# Reading the interface between a minibinder and a lipoprotein carrier

The target is an outer-membrane lipoprotein carrier protein from Nevskiaceae, possibly one domain of it: MKLRLFAALLGLASILPAHAEDPQTTLRKFVDGVQTLTADFSQVQSDEAGKVTGTSSGKIALSRPGKFRWTYEKPYAQLMVCDGKKIYLYDPDLAQVTVRSAEQALSGTPAALLSQKALLGDAYTLQDGGSENGASIVRLLPKSQDGDFKSIELWLSNGVPQRMRFHDQLGGKTDIRFTAIKTNPKIDAAQFSFTPPKGAEVVDGGG

The starting design is a 72-residue minibinder: RRRRFSVLLRKAYQAVYQAIKKHPKDSKKYLKLFNVLFFYFLDKYDDDDDNIFLYIIFFFYLKFFLRRLADQ

Structure prediction before any mutation:
Amino acid sequence: MKLRLFAALLGLASILPAHAEDPQTTLRKFVDGVQTLTADFSQVQSDEAGKVTGTSSGKIALSRPGKFRWTYEKPYAQLMVCDGKKIYLYDPDLAQVTVRSAEQALSGTPAALLSQKALLGDAYTLQDGGSENGASIVRLLPKSQDGDFKSIELWLSNGVPQRMRFHDQLGGKTDIRFTAIKTNPKIDAAQFSFTPPKGAEVVDGGG
Amino acid sequence: RRRRFSVLLRKAYQAVYQAIKKHPKDSKKYLKLFNVLFFYFLDKYDDDDDNIFLYIIFFFYLKFFLRRLADQ
């Protein structure tokens, strides 16, 4: 096998991005290195013209395998909890709890599943999005024209998610920034338990 | 063939949006229905739980607009 003539990249040497790490390796650092995570988040939604159309904020906690707590605090209180067996969605202002079995998520958390290249590769192509302020950017491009988003970008710093950006099919954007990030903290097991409050209607997702 | 989860959820979003617009006094009923439809589509039309985190993000993204409409 000849090793010559790969120098065809000479004309691009001055503009080559730093490809120190492929997107799959970047995501794997998160999966392998983070067993628990807590963070605050802020979310900004904007339209195709760049006008801000809404803001939200809240907290997240996850614990591998199969447990998470996702809390929207402002402007609308909403809670999603997976205790490893069931996923609960609680809307206090609606007095409703919606519940679903989580049997299929037995070996991992949603965050672990999100970062698995084989799973994302079924629906998305992973691209190196460069770097920004010390974070590597992984770009997820849908393989299908009927995808949920035009693109998804993840900012990861040493395996720790910093930011997510979603470009929807209508030209809008959702930008989520994580702060107060703690990796592998001790988390009270009660964070991943949920008991429907008295007075809340409990509905199976089938119905 | 099985339709993609997001296509079904977007269609449900559009239907719920119009329903709230036409019947604003019933907005809580339609928001409750949207929650139930999300879980129903997740169970019935997407056997790949591996993407559930992305589906949750998309669901809350759409729901934000429904809630804002309901508050008008």

The site is a largely hydrophobic sheet surface, including target Phe68, Trp70, Met80, Leu89 and Phe166, bordered by polar residues such as Asp91, Gln96 and Asp148. The binder engages it mainly through helices 2 and 3. All structures and binding effects here are inferred by computation, not measured. Each variant mutates the incumbent, the best binder so far, and is compared with it.

## Contacts from the three helices

We begin with leucine in place of Asn35, a helix 2 residue that rests on target Leu89 and hydrogen-bonds to Asp91 and Gln96. The mutation is predicted to be severely damaging, and no reliable complex emerges. Leucine is similar in size but cannot make those bonds, probably leaving polar target groups unsatisfied.

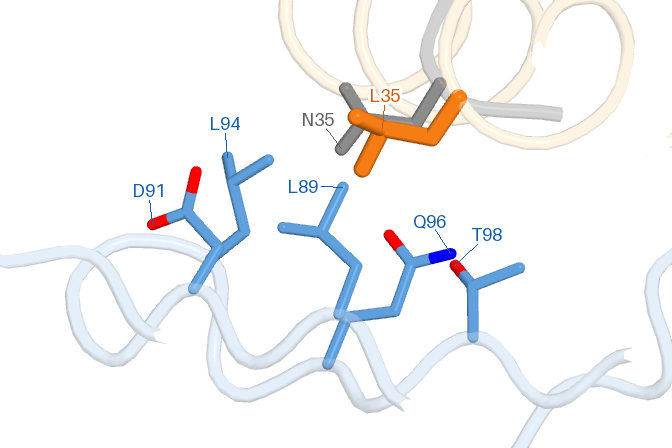
Leucine (orange) in place of Asn35 (gray), with target Leu89, Asp91 and Gln96 in blue. In every panel, a dashed line is a polar contact in that particular model; a bond that most other predictions lack is treated as absent in the text.

Next comes phenylalanine in place of Leu54, which lies in helix 3 against target Ile152 and Phe166. This is predicted to be neutral. The ring keeps both partners and also reaches target Leu113, Leu114, Tyr124 and Phe149. The pocket apparently has spare room, but filling it brings no evident gain.

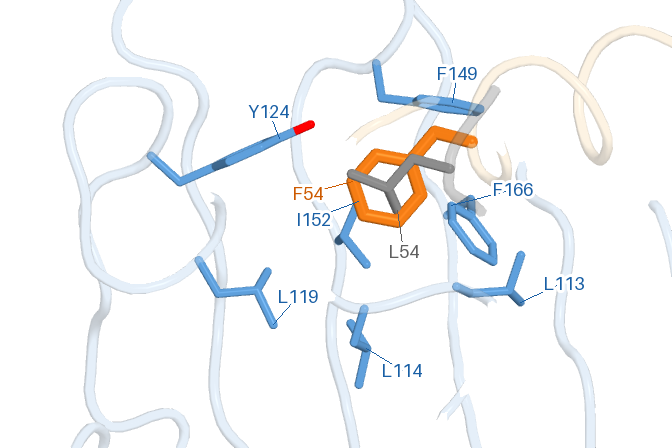
Phenylalanine in place of Leu54, with target Leu113, Phe149, Ile152 and Phe166.

Binder Leu31, in helix 2, touches target Leu94. With methionine in place of Leu31, predicted binding is weaker. The Leu94 contact survives, while binder Asn35 loses its bond to target Asp91. A flexible chain may support this region less well than branched leucine.

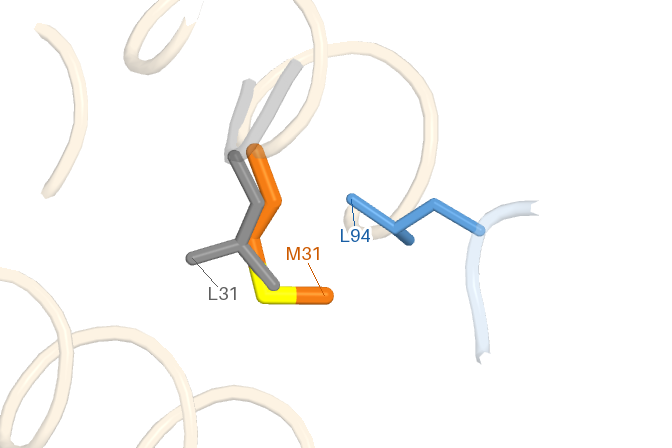
Methionine in place of Leu31, with target Leu94.

Asparagine in place of Ser6 alters a helix 1 residue that hydrogen-bonds to target Asp148. The mutation is predicted to be tolerated. Asparagine makes the same bond, suggesting that either small donor serves this carboxylate.

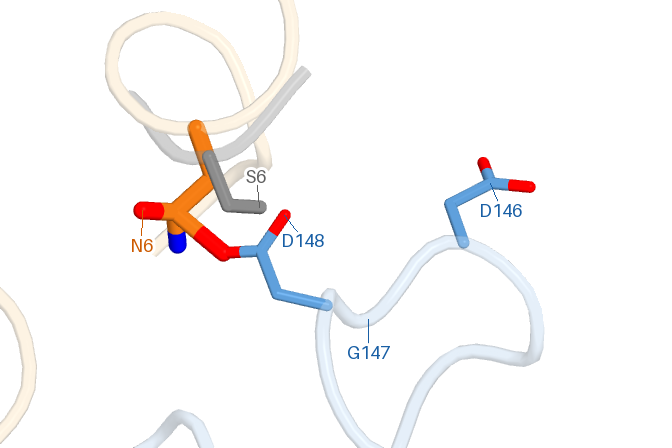
Asparagine in place of Ser6, with target Asp146, Gly147 and Asp148.

## Around target Leu89, Leu119 and Leu94

Methionine in place of Phe59 removes a helix 3 ring that leans on target Leu89. The variant performs about equally in silico. Methionine only grazes target Met80 and Leu89, so an aromatic ring seems dispensable here.

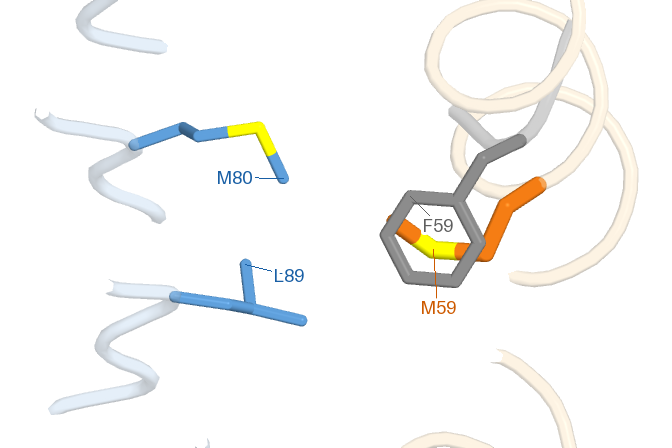
Methionine in place of Phe59, with target Met80 and Leu89.

In the loop before helix 3, binder Asp50 contacts target Leu119. Serine in place of Asp50 is predicted to be neutral. The contact fades, and with no salt bridge to lose, the charge probably contributed little.

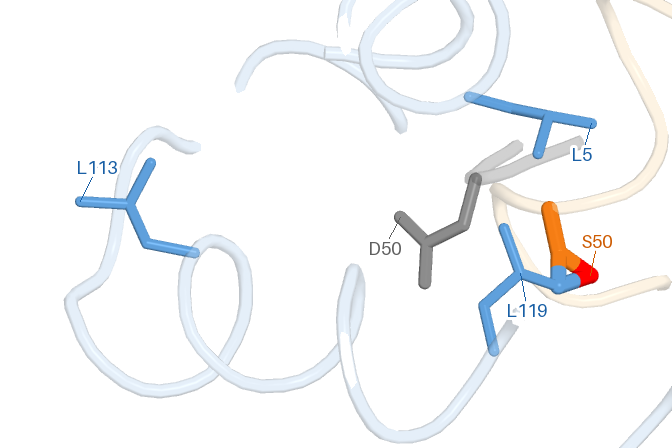
Serine in place of Asp50, with target Leu113 and Leu119.

Returning to the contact with target Leu94, consider tryptophan in place of Leu31. This variant is far inferior by the score. Its placement is too uncertain to read contacts from, though the bulky indole may simply not fit.

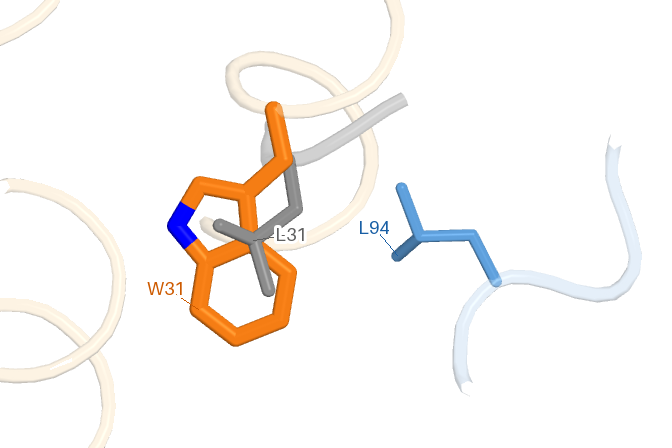
Tryptophan in place of Leu31, with target Leu94.

Lysine in place of Leu31 offers the same target leucine a charged neighbor. Predicted binding is much weaker, again without a dependable pose. Taken together, the substitutions suggest that this position needs both hydrophobicity and leucine's compact shape.

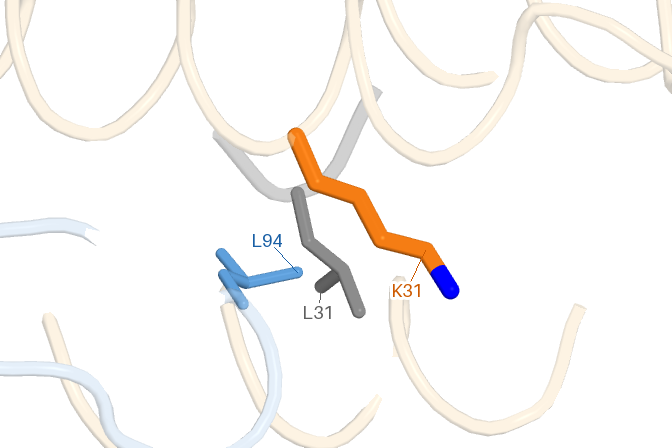
Lysine in place of Leu31, with target Leu94.

## The face of helix 3 and neighboring Asn35

Binder Phe64 spans target Gln45, Gly54, Pro75 and Tyr76. Serine in place of Phe64 is predicted to be tolerated. The ring's packing disappears and serine hydrogen-bonds to target Gln45, which may compensate at this partly polar edge.

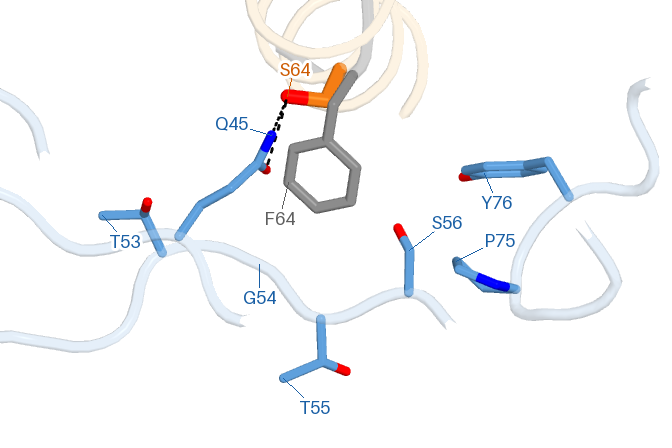
Serine in place of Phe64, with target Gln45, Gly54, Pro75 and Tyr76.

Threonine in place of Phe59 puts a short polar residue where the ring meets target Leu89. The variant underperforms in silico. Threonine holds no lasting target contact; binder Phe39 also loses target Met80, and binder Lys63 its bond to target Gln78. Unlike methionine, threonine may be too short to support the surrounding packing.

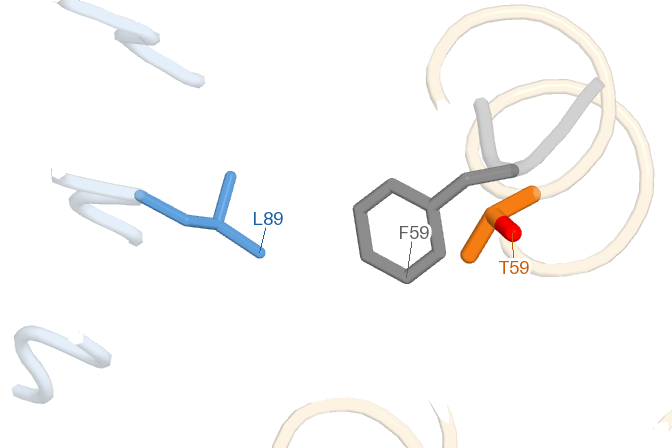
Threonine in place of Phe59, with target Leu89.

Binder Ile56 nestles against target Phe68, Trp70 and Met80. Leucine in place of Ile56 is predicted to be deleterious. It retains Phe68 and Met80 but loses Trp70. Because the two side chains are isomers, the likely issue is where they branch.

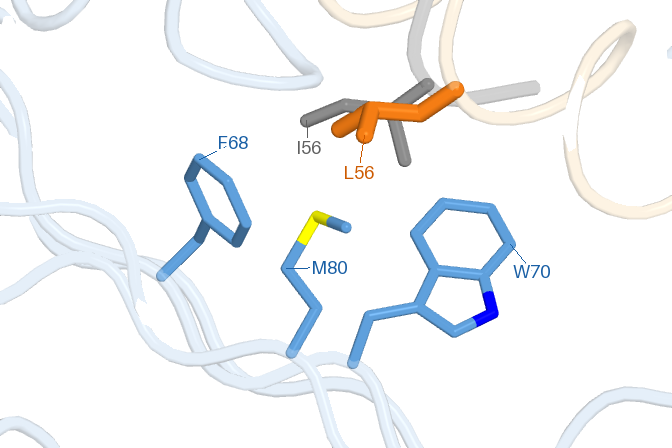
Leucine in place of Ile56, with target Phe68, Trp70 and Met80.

Lysine in place of Asn35 revisits the helix 2 residue bonded to target Asp91 and Gln96. The mutation is predicted to be strongly deleterious, and no trustworthy arrangement results. Although lysine could in principle pair with aspartate, both substitutions here point to a need for asparagine's short amide, which can donate and accept hydrogen bonds.

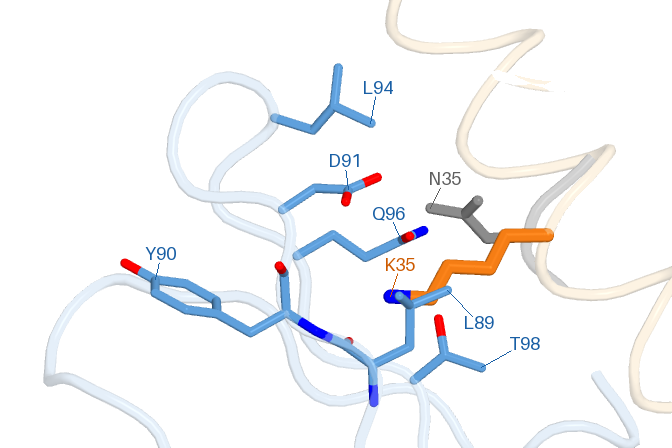
Lysine in place of Asn35, laid onto the earlier design's pose, with target Leu89, Asp91 and Gln96.

Leucine in place of Phe60 shrinks a side chain that touches target Tyr72, Gln78, Met80 and Leu89. Predicted binding is weaker. Only the Tyr72 contact remains, so the broad ring is probably needed to bridge these residues.

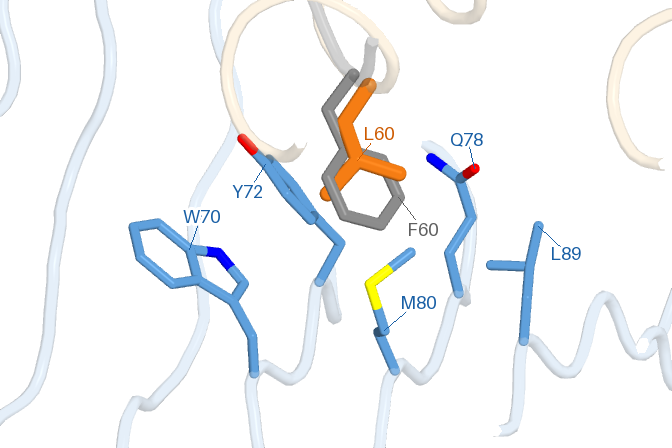
Leucine in place of Phe60, with target Tyr72, Gln78, Met80 and Leu89.

Tryptophan in place of Phe59 enlarges the ring beside target Leu89. The variant is inferior by the score. Leu89 is still contacted, but binder Phe39 loses target Ile87 and binder Ile56 loses target Phe68. The indole may crowd its neighbors, implying that this position prefers a medium-to-large hydrophobe, short of tryptophan.

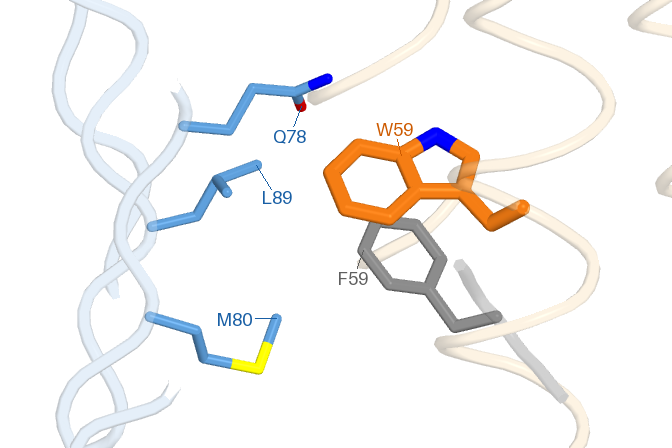
Tryptophan in place of Phe59, with target Gln78, Met80 and Leu89.

## The connecting loop and the ends of helix 3

Binder Asp49, in the loop, only brushes target Gln104 and Ala105. Glycine in place of Asp49 is predicted to be beneficial, and this variant becomes the incumbent. Glycine makes no persistent target contact, so contacts do not explain the gain. It may ease the turn or thin out the loop's crowded negative charge.

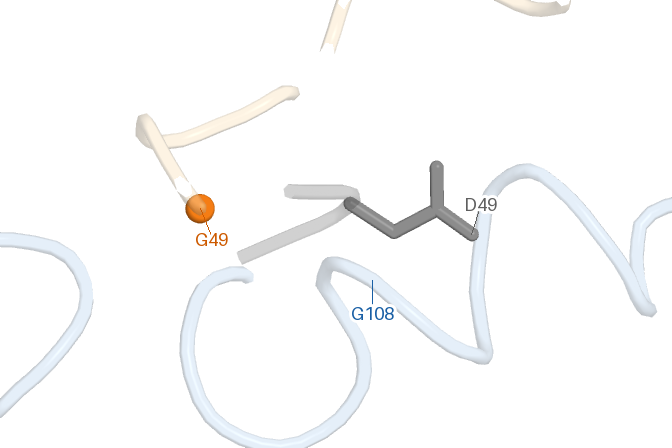
Glycine in place of Asp49, with the old binder laid onto the new pose and target Gly108 drawn.

On this Gly49 background comes phenylalanine in place of Ile52, which starts helix 3 against target Leu113. The mutation is predicted to be neutral and is not kept. The ring contacts target Phe68 and Ile87 instead, apparently trading one hydrophobic patch for another.

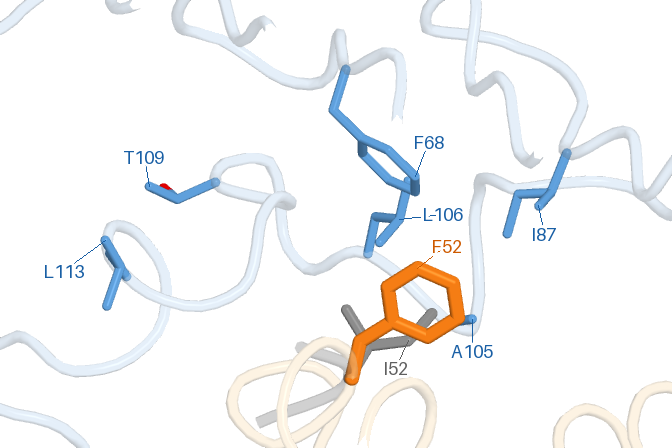
Phenylalanine in place of Ile52, with target Phe68, Ile87 and Leu113.

Binder Arg67 lies against target Tyr76 and Gln78 and forms salt bridges with Asp91 and Asp93. With lysine in place of Arg67, the variant outperforms the incumbent in silico and replaces it. Lysine keeps both bridges and the Tyr76 packing, loses Gln78, and gains a backbone hydrogen bond to Tyr76. Elsewhere, binder Arg10 reaches target Leu170, while binder Asn35 loses its bond to target Asp91. The slimmer cation may seat the helix better, though several contacts shift at once.

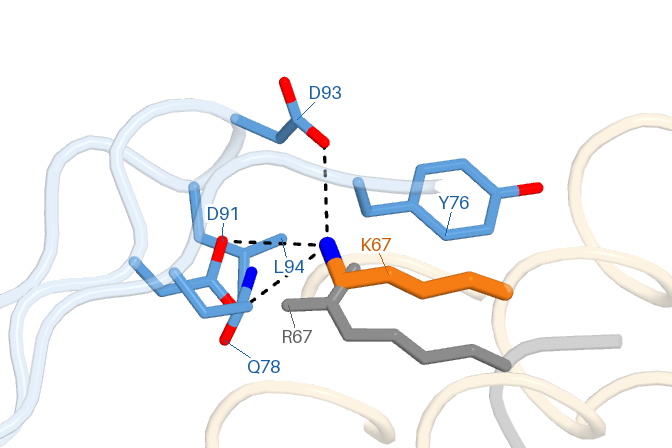
Lysine in place of Arg67, with target Tyr76, Gln78, Asp91 and Asp93.

## The interface as a whole

The best design overall carries glycine in place of Asp49 and lysine in place of Arg67: RRRRFSVLLRKAYQAVYQAIKKHPKDSKKYLKLFNVLFFYFLDKYDDDGDNIFLYIIFFFYLKFFLKRLADQ

Its predicted binding is much stronger than the starting design's, and its interface is modelled with confidence.

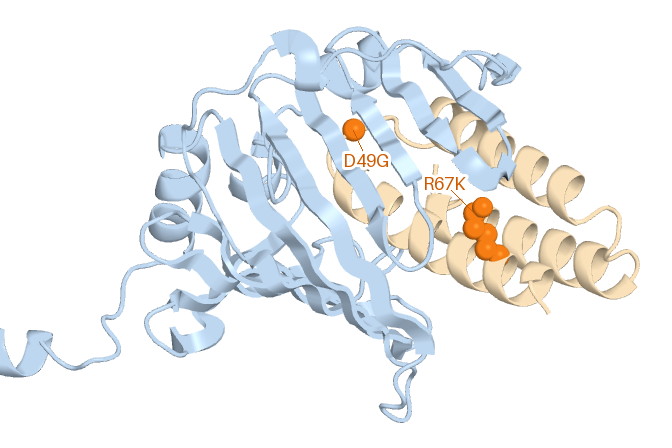
The final complex, with the target pale blue, the binder pale orange and the changed side chains as orange spheres.

The predictions favor a closely fitted hydrophobic core: binder Ile56 against target Phe68, Trp70 and Met80, binder Phe60 across target Tyr72, Gln78, Met80 and Leu89, and phenylalanine or methionine at binder position 59. Binder Phe39, Phe53 and Ile57 also pack against the sheet, but their requirements are untested.

Around that core, they favor binder Leu31 against target Leu94, binder Asn35 bonded to target Gln96, binder Lys67 facing target Asp91 and Asp93, and glycine at binder position 49. Binder positions 6, 50, 52, 54 and 64 each tolerate the alternative tried.

The predictions argue most strongly against replacing Asn35 with leucine or lysine, or putting tryptophan or lysine at position 31. They also disfavor methionine at 31, leucine at 56 or 60, and threonine or tryptophan at 59. Against this target, computed binding seems to depend more on side-chain shape and well-placed polar groups than on added bulk.